# Design review: an antibody Fv against the response regulator partnered with KdpD

The target is the DNA-binding response regulator in a two-component regulatory system with KdpD, from Actinomycetes.

Target sequence, possibly a single domain: MRRGTEVKLTPTEWHLVEALVRRAGTLVPGAQLLAEVWGPGYENQGNYLRVYFAQLRRKLEDVPSAPRHFITEPGLGYRFEP

Starting heavy (HC) and light (LC) chains, each numbered sequentially: VH: EVQLQESGPSLVKPSQTLSLTCSVTGDFISFHLRSWIRKFPGNKLEYMGYINFLGDIYYHPSLKSRISITRDTSKNQYYLQLNSVTTEDTATYYCASHQDYVWGAGTTVTVSS VL: DIVLTQSPATLSVTPGDSVSLSCRASQSVLEALHWYQQKSHESPRLLIKYATTLESGIPSRFSGSGSGTDFTLSINSVETEDFGMYFCQQGLSVPVTFGGGTKLEIK

Modelled complex:
């Protein structure tokens, strides 16, 4: 990650970043991302993604309220912009 | 290198409990989703359930009344218990990981008198 | 339950042929569809994850395509080590389900 300081990711955060970076620039539907990171059957737990994206932005974005990398497209999905 | 290895009995009598252990090397079991999958005679695969890295559990609805999946992080092992087995539970049992898609070698369990 | 229907059930080919294997889902699984190979006396091996992503260490002659309900595994120029069973699996919803398999065999 881009931090000169130590940034520690939980296992959930690590899996989420890995899934998004593997598809950098590509919109991933939230249901698919949930199933990939938490497991099949989690596809309807959209609140988990909102919480974890907020956490990732706080850890990894310069300005978390104006993210440049961890992007939400409401109603459509999520993506990582390099 | 991550490896998963199943262990347990190869023969179980009807109505008994089938107990299997998955030993994991090269990885901490709490880092990935850990599952049990079985293959019946005739090559049909059934996903039995999982325990994810948060400790949350999913069981296949047809097994829910008699299946238990647990883990012991200090031993780096996770376990399958299947109660009240019948001859229809004869299968090859695999432990597997979801995020890295690693499967164990499989252990064949026969349920017979 | 999401039913995965694989066709054909058996595909007989000569090494060097190019083939395609079909997997159809009874409802959309987005891209959460994975392809496995299982040879006799071996455990399943992942070939393609999330419809199109080739797993590390898998030969480039394997490829995957599709999304939603219709998926294809392609093998360009089949080699003798490719004969065996091929399964698709959806990982979106519970119960997690597998296709019935396609047997790739030598003609």
């Amino acid at each position: 990650m881009r931090r000169g300081t130590e940034v520690k990711l939980t296992p959930t955060e690590w899996h989420l970043v890995e899934a998004l970076v593997r598809r950098a620039g590509t919109l991933v539907p939230g249901a698919q991302l949930l199933a990939e990171v938490w497991g099949p059957g989690y596809e309807n737990q959209g609140n988990y993604l909102r919480v974890y994206f907020a956490q990732l932005r706080r850890k990894l974005e310069d300005v978390p309220s104006a993210p440049r990398h961890f992007i939400t497209e409401p109603g459509l999905g999520y993506r990582f912009e390099p | 290198e991550v490896q998963l290895q199943e262990s347990g009995p190869s023969l179980v009598k009807p109505s008994q409990t089938l107990s299997l252990t998955c030993s994991v090397t090269g990885d901490f079991i709490s880092f990935h989703l850990r599952s049990w999958i079985r293959k019946f005679p005739g090559n049909k695969l059934e996903y039995m359930g999982y325990i994810n890295f948060l400790g949350d559990i999913y069981y296949h609805p047809s097994l829910k009344s008699r299946i238990s999946i647990t883990r012991d992080t200090s031993k780096n092992q996770y376990y399958l218990q299947l109660n009240s087995v019948t001859t229809e539970d004869t299968a090859t049992y695999y432990c597997a990981s979801h995020q890295d898609y690693v499967w164990g070698a499989g252990t064949t369990v026969t349920v017979s008198s | 339950d999401i039913v995965l229907t694989q066709s054909p059930a058996t595909l007989s080919v000569t090494p060097g042929d190019s083939v395609s294997l079909s997997c159809r889902a009874s409802q959309s699984v987005l891209e959460a569809l994975h392809w496995y190979q299982q040879k006799s006396h071996e455990s399943p091996r992942l070939l393609i994850k999330y419809a199109t992503t080739l797993e590390s260490g898998i030969p480039s002659r394997f490829s995957g395509s599709g999304s939603g309900t219709d998926f294809t595994l392609s093998i360009n120029s089949v080699e003798t080590e490719d004969f065996g069973m091929y399964f698709c699996q959806q990982g979106l919803s519970v119960p997690v389900t597998f296709g019935g398999g396609t047997k790739l065999e030598i003609k």

Every structure and outcome here is a computed prediction, with no binding measurement behind it.

## Aromatic contacts and the target backbone

Candidate 1 has glutamate in place of HC Leu33, glutamate in place of LC Tyr50 and alanine in place of LC Leu92. The combination is predicted to be strongly deleterious, with no reliable placement on the target. In the starting design, which remains the template, HC Leu33 grazes target Trp38 and Gly39, LC Tyr50 rests on target Gln32 and Glu36, and LC Leu92 meets target Ala31. Repulsion from target Glu36 is one possible cause.

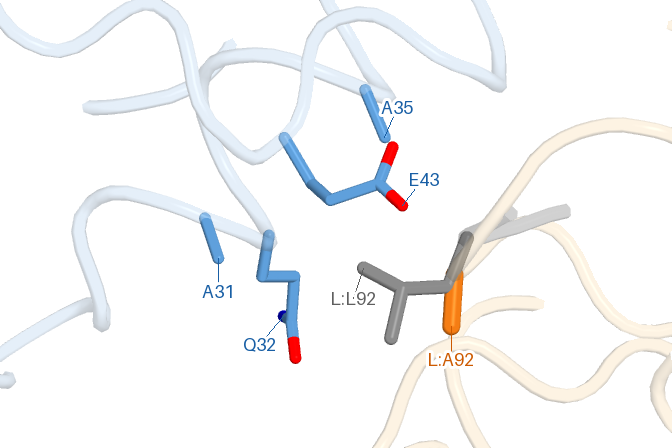
Alanine in place of LC Leu92, overlaid on the template's pose, with the old side chain gray, the new one orange and target Ala31, Gln32, Ala35 and Glu43 blue. The close-ups each come from a single predicted structure, whose polar contacts are dashed; the text follows the consensus of the predictions, so the two can differ.

Candidate 2 puts tyrosine in place of HC Phe31 and proline in place of HC Tyr50, and the modelled interface deteriorates. The phenylalanine lies against target Pro11, Trp14 and His15, while HC Tyr50 hydrogen-bonds to the backbone of target Pro40. Neither replacement holds a steady contact. HC Gln99 also loses its partners and LC Tyr50 leaves target Gln32, suggesting a wider shift in the fit.

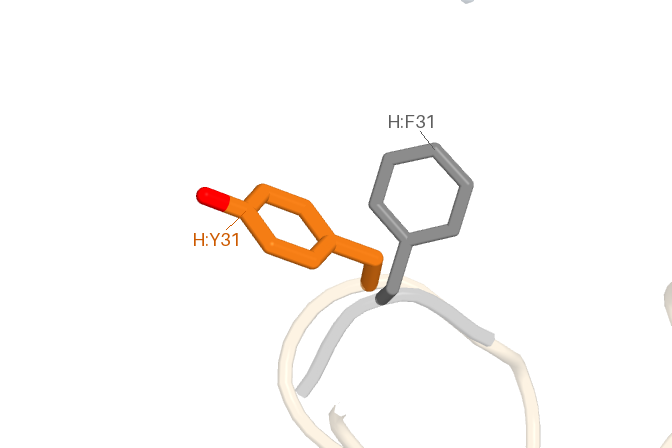
Tyrosine in place of HC Phe31, with the old binder overlaid on the new pose and no target residue near enough to draw.

Candidate 3 carries leucine in place of both LC Tyr50 and LC Ser93, a pair predicted to be neutral. LC Leu50 only brushes target Arg22, Gln32 and Glu36, and LC Leu93 exchanges serine's hydrogen bond to target Glu43 for packing against it. Both sites may tolerate leucine, or a gain may offset a loss. The template stays as it is.

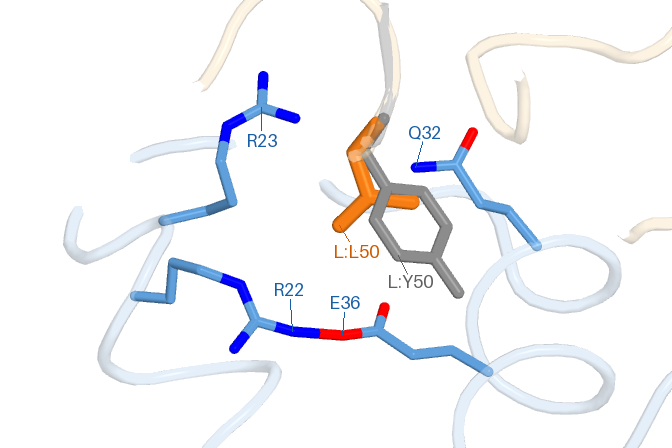
Leucine in place of LC Tyr50, beside target Arg22, Arg23, Gln32 and Glu36.

Candidate 4, with glutamine in place of HC Asn52 and threonine in place of LC Gly91, is predicted to boost binding. The longer amide keeps the hydrogen bond to the backbone of target Trp38, and threonine, like glycine, only skims target Ala35 and Pro40. The visible gain is elsewhere: HC His98 adds a hydrogen bond to the backbone of target Glu36, perhaps because the loops settle differently. Both changes enter the template.

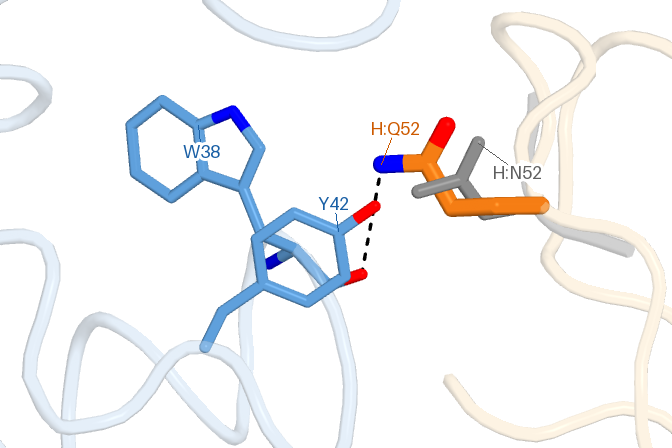
Glutamine in place of HC Asn52, with target Trp38 and Tyr42.

## The CDR3 loops and the surroundings of target Pro40

Candidate 5 places phenylalanine in place of HC Leu33 and valine in place of LC Leu92. Predicted binding diminishes sharply, and no dependable complex emerges. In the template, HC Leu33 lightly touches target Trp38, Gly39 and Pro40, and LC Leu92 now leans on target Glu43. A rigid ring may crowd the first site, while the shorter valine may fall short at the second.

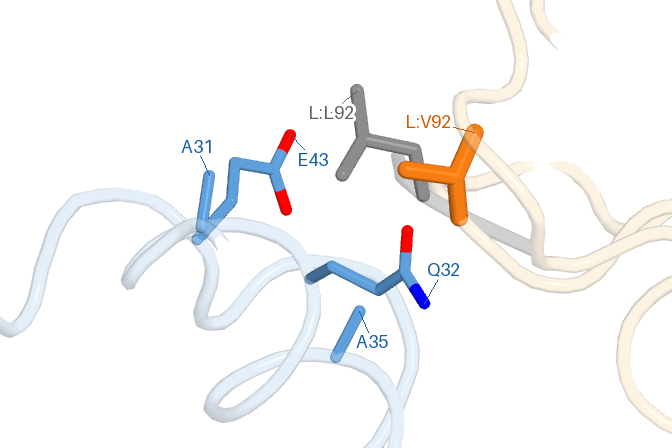
Valine in place of LC Leu92, near target Ala31, Gln32, Ala35 and Glu43.

With asparagine in place of HC Asp56 and arginine in place of HC Gln99, candidate 6 leaves predicted binding about level. Asparagine preserves the hydrogen bond to target Tyr42, so that bond appears not to need a charge. Arginine gives up glutamine's contact with target His15 and its hydrogen bond to the backbone of target Val37, but forms a possibly compensating salt bridge with target Glu18. Neither change is kept.

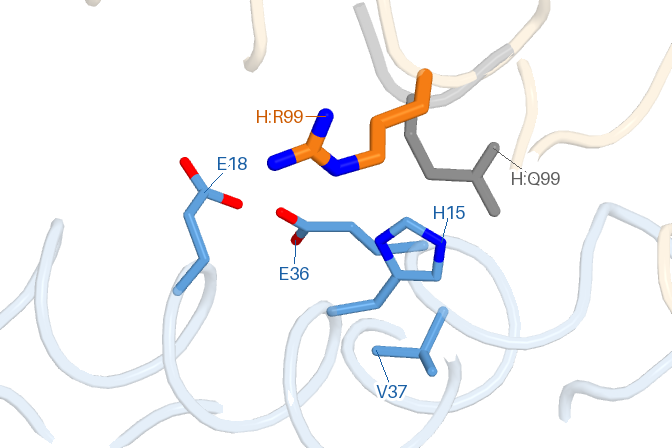
Arginine in place of HC Gln99, among target His15, Glu18, Glu36 and Val37.

Candidate 7 combines tyrosine in place of HC His98 with leucine in place of both LC Thr91 and LC Val96. The set is predicted to be highly deleterious, leaving the bound arrangement uncertain. All three original residues border target Pro40, and the histidine also hydrogen-bonds to the backbone of target Ala35 and Glu36. Enlarging them together probably overfills the space around the proline.

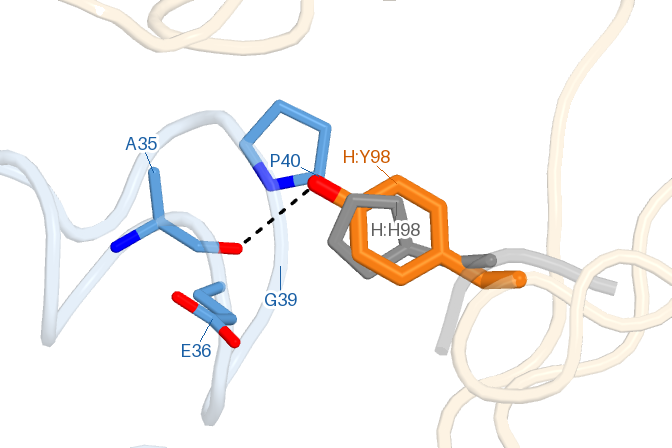
Tyrosine in place of HC His98, with target Ala35, Glu36, Gly39 and Pro40.

In candidate 8, glutamate in place of HC Gln99 and glutamine in place of LC Val94 are predicted to diminish binding greatly. No trustworthy complex is available to inspect. Unlike glutamine, a charged glutamate side chain cannot donate a hydrogen bond to the backbone of target Val37. The LC change, meanwhile, puts a polar group where valine covers target Pro40 and Gly41. Either could be costly.

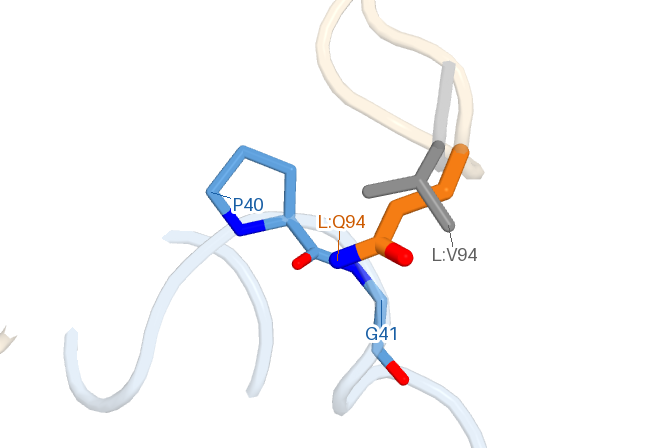
Glutamine in place of LC Val94, overlaid on the template's pose beside target Pro40 and Gly41.

## The CDR2 loops and neighbouring contacts

Candidate 9 has tyrosine in place of HC Gln52 and aspartate in place of LC Tyr50. The modelled interface deteriorates severely. The new tyrosine lies against target Trp38 and shifts the backbone hydrogen bond to target Val37, while HC Phe53 loses target His15. Aspartate forms salt bridges with target Arg22 and Arg23, but sacrifices the ring's packing and sits near the negative target Glu36. The new bridges apparently cannot cover the combined costs.

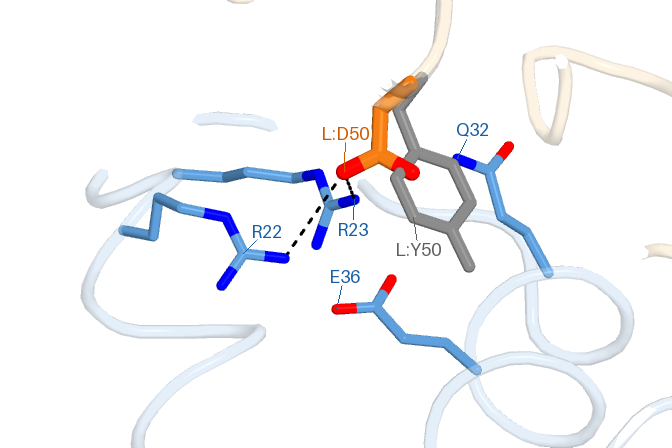
Aspartate in place of LC Tyr50, among target Arg22, Arg23, Gln32 and Glu36.

Candidate 10 brings asparagine in place of HC Gln52, glutamate in place of HC Gln99 and alanine in place of LC Val94, and is predicted to be very deleterious. Asparagine still bonds to the backbone of target Trp38, but glutamate finds no lasting partner, and alanine reaches target Pro40 without Gly41. Although HC Tyr50 gains packing on target Gly39 and Pro40, HC Phe31 loses its packing on target Trp14 and His15, and HC His98 its bond to target Ala35. Glutamate is again a suspect, though again accompanied by a change at LC Val94.

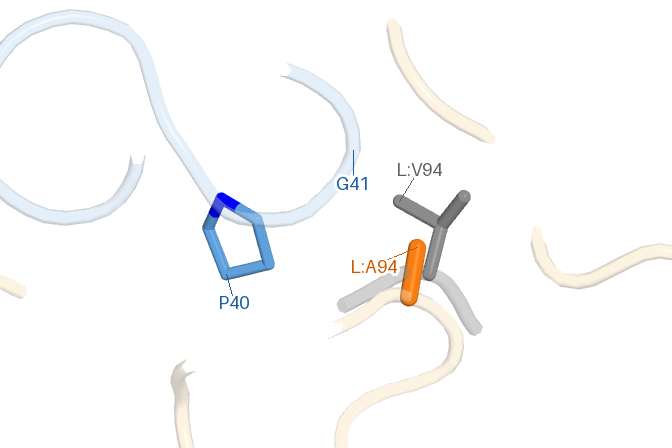
Alanine in place of LC Val94, with target Pro40 and Gly41.

Candidate 11 introduces tryptophan in place of HC Leu33, isoleucine in place of LC Leu30 and proline in place of LC Ser93. Expected binding falls steeply, and the Fv cannot be placed with confidence. Tryptophan may be too bulky beside target Trp38 to Pro40. Isoleucine could disturb leucine's fit against target Ala31 and Gln32, and proline lacks serine's ability to donate a hydrogen bond to target Glu43.

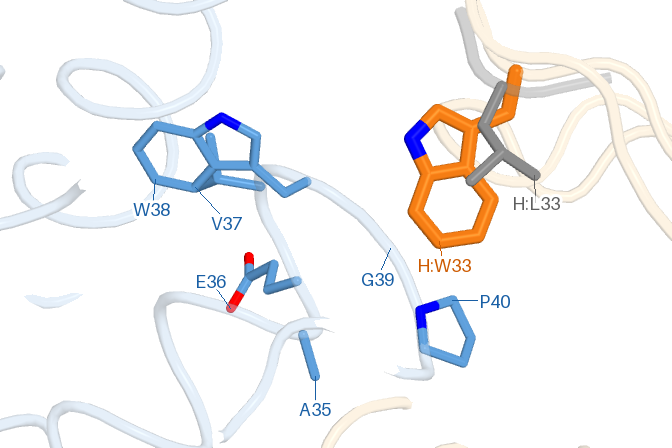
Tryptophan in place of HC Leu33, overlaid on the template's pose along target Ala35 to Pro40.

Aspartate in place of HC Tyr50 and isoleucine in place of LC Val96 make up candidate 12, which is predicted to be strongly deleterious and yields no credible binding geometry. Both original residues engage target Pro40, tyrosine by a hydrogen bond to its backbone and valine by packing. Aspartate is short and a poor donor, so it probably cannot replace that bond, and isoleucine may add crowding.

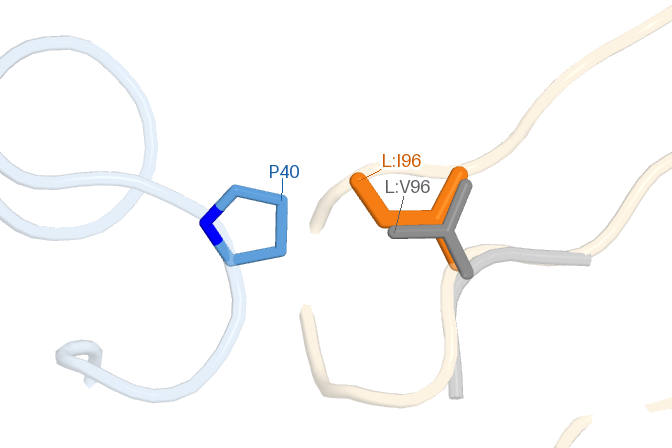
Isoleucine in place of LC Val96, overlaid on the template's pose next to target Pro40.

Candidate 13 has valine in place of HC Ile29 and glutamate in place of LC Thr53. The modelled interface improves. HC position 29 has no steady target contact before or after. LC position 53 goes from having none to forming salt bridges with target Arg22 and Arg23, and LC Lys49 now rests against that Arg22. Charge pairing, here with LC Tyr50 retained, is the likelier explanation, although the changes are not tested separately. Both join the template.

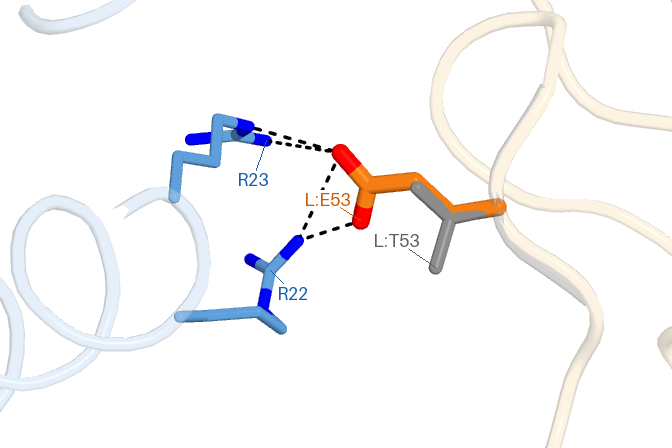
Glutamate in place of LC Thr53, with target Arg22 and Arg23.

Candidate 14 puts arginine in place of LC Tyr50 and alanine in place of LC Leu92, and is predicted to diminish binding drastically. Arginine abandons tyrosine's packing on target Gln32 and Glu36 to lie against target Arg22 and near Arg23, where repulsion is likely. Alanine retains only some of leucine's glancing contacts. LC Glu31 also loses its backbone hydrogen bond to target Gln32, and added HC packing around target Trp38 does not appear to compensate.

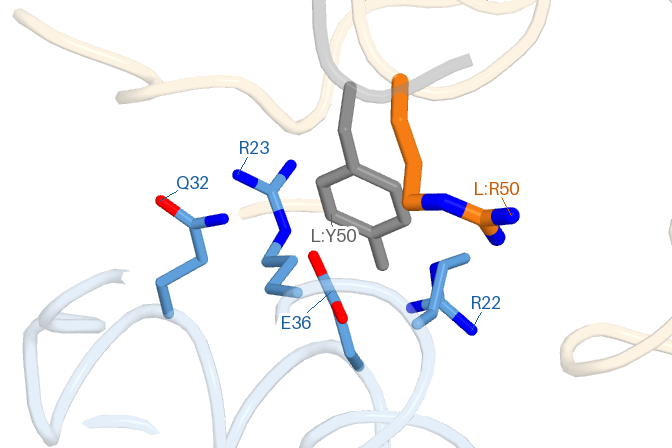
Arginine in place of LC Tyr50, near target Arg22, Arg23, Gln32 and Glu36.

## CDR-H1 and the centre of the interface

With glycine in place of HC His98 and serine in place of LC Leu92, candidate 15 is predicted to be highly deleterious. Glycine loses histidine's packing on target Pro40 and its bonds to the backbone of target Ala35 and Glu36, although HC Gln99 picks up the latter. Serine grazes less of the target than leucine does, while LC Leu30 parts from target Ala31 and LC Ser93 loses its bond to target Glu43. Removing the histidine plausibly matters most, but the serine may contribute.

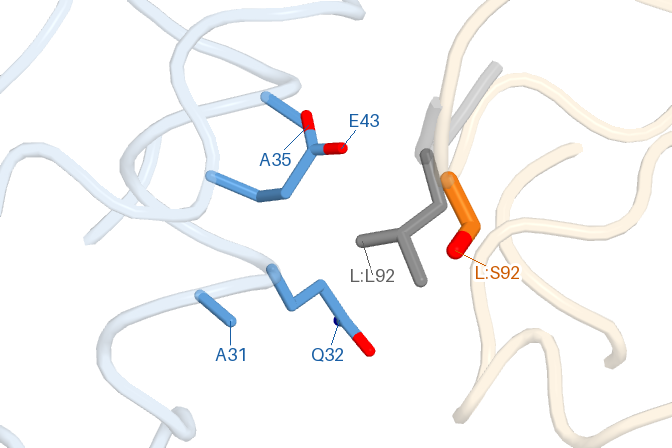
Serine in place of LC Leu92, with target Ala31, Gln32, Ala35 and Glu43.

Candidate 16 carries leucine in place of HC His32, phenylalanine in place of HC Tyr101 and leucine in place of LC Val94. Together they are predicted to be beneficial, and they pass into the template. Their own contacts do not explain why: HC position 32 still meets target His15, HC position 101 still lacks a steady partner, and LC position 94 still covers target Pro40 and Gly41. Elsewhere, HC Gln52, Phe53 and His98 gain packing on target Tyr42, Trp38 and Gly39 respectively, while HC Phe31 releases target Trp14 and His15. The Fv may be settling closer to the target's loop.

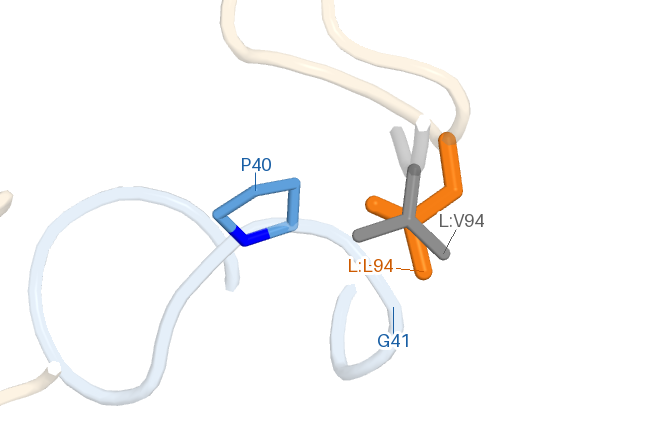
Leucine in place of LC Val94, beside target Pro40 and Gly41.

## The interface as a whole

The best design is candidate 16, which also carries the changes from candidates 4 and 13 and is predicted to bind far better than the start.

Its sequences: VH: EVQLQESGPSLVKPSQTLSLTCSVTGDFVSFLLRSWIRKFPGNKLEYMGYIQFLGDIYYHPSLKSRISITRDTSKNQYYLQLNSVTTEDTATYYCASHQDFVWGAGTTVTVSS VL: DIVLTQSPATLSVTPGDSVSLSCRASQSVLEALHWYQQKSHESPRLLIKYATELESGIPSRFSGSGSGTDFTLSINSVETEDFGMYFCQQTLSLPVTFGGGTKLEIK

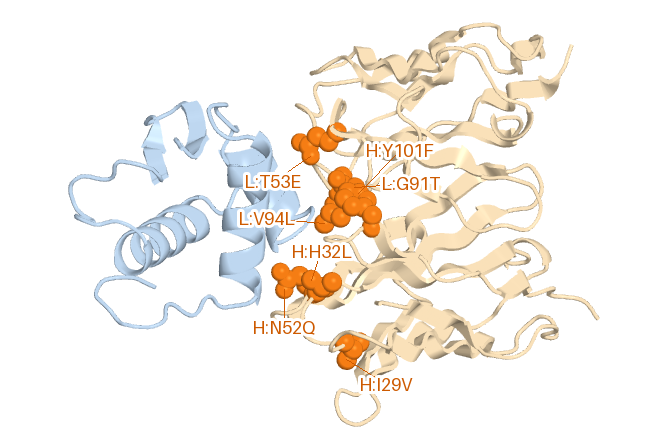
The whole final complex, with the target pale blue, the binder pale orange and side chains that differ from the start as orange spheres.

The predictions favor a close fit around target Trp38 to Tyr42, centred on Pro40. Much of the recognition involves the target's backbone, which suits side chains able to donate hydrogen bonds: HC Tyr50 to target Pro40, HC Gln52 to target Trp38, HC His98 to target Ala35 and Glu36, and HC Gln99 to target Val37. Moderate aliphatic residues, LC Leu94 and Val96, cover the proline, and the aromatic HC Phe53 meets target Trp38. Either aspartate or asparagine at HC position 56 can bond to target Tyr42.

Toward target Arg22 and Arg23, the models favor glutamate at LC position 53, with an uncharged tyrosine, or possibly leucine, at LC position 50. That site lies near both the arginines and target Glu36, so either charge finds a like neighbour.

The predictions argue against aromatic or acidic residues at HC position 33, glutamate at HC position 99, replacing HC Tyr50 or His98, shortening LC Leu92, and enlarging several residues around target Pro40 at once. Each of these cautions is inferred from combined changes. Overall, the predictions favor preserving the backbone hydrogen bonds and snug nonpolar packing at the centre while adding complementary charge at the edge.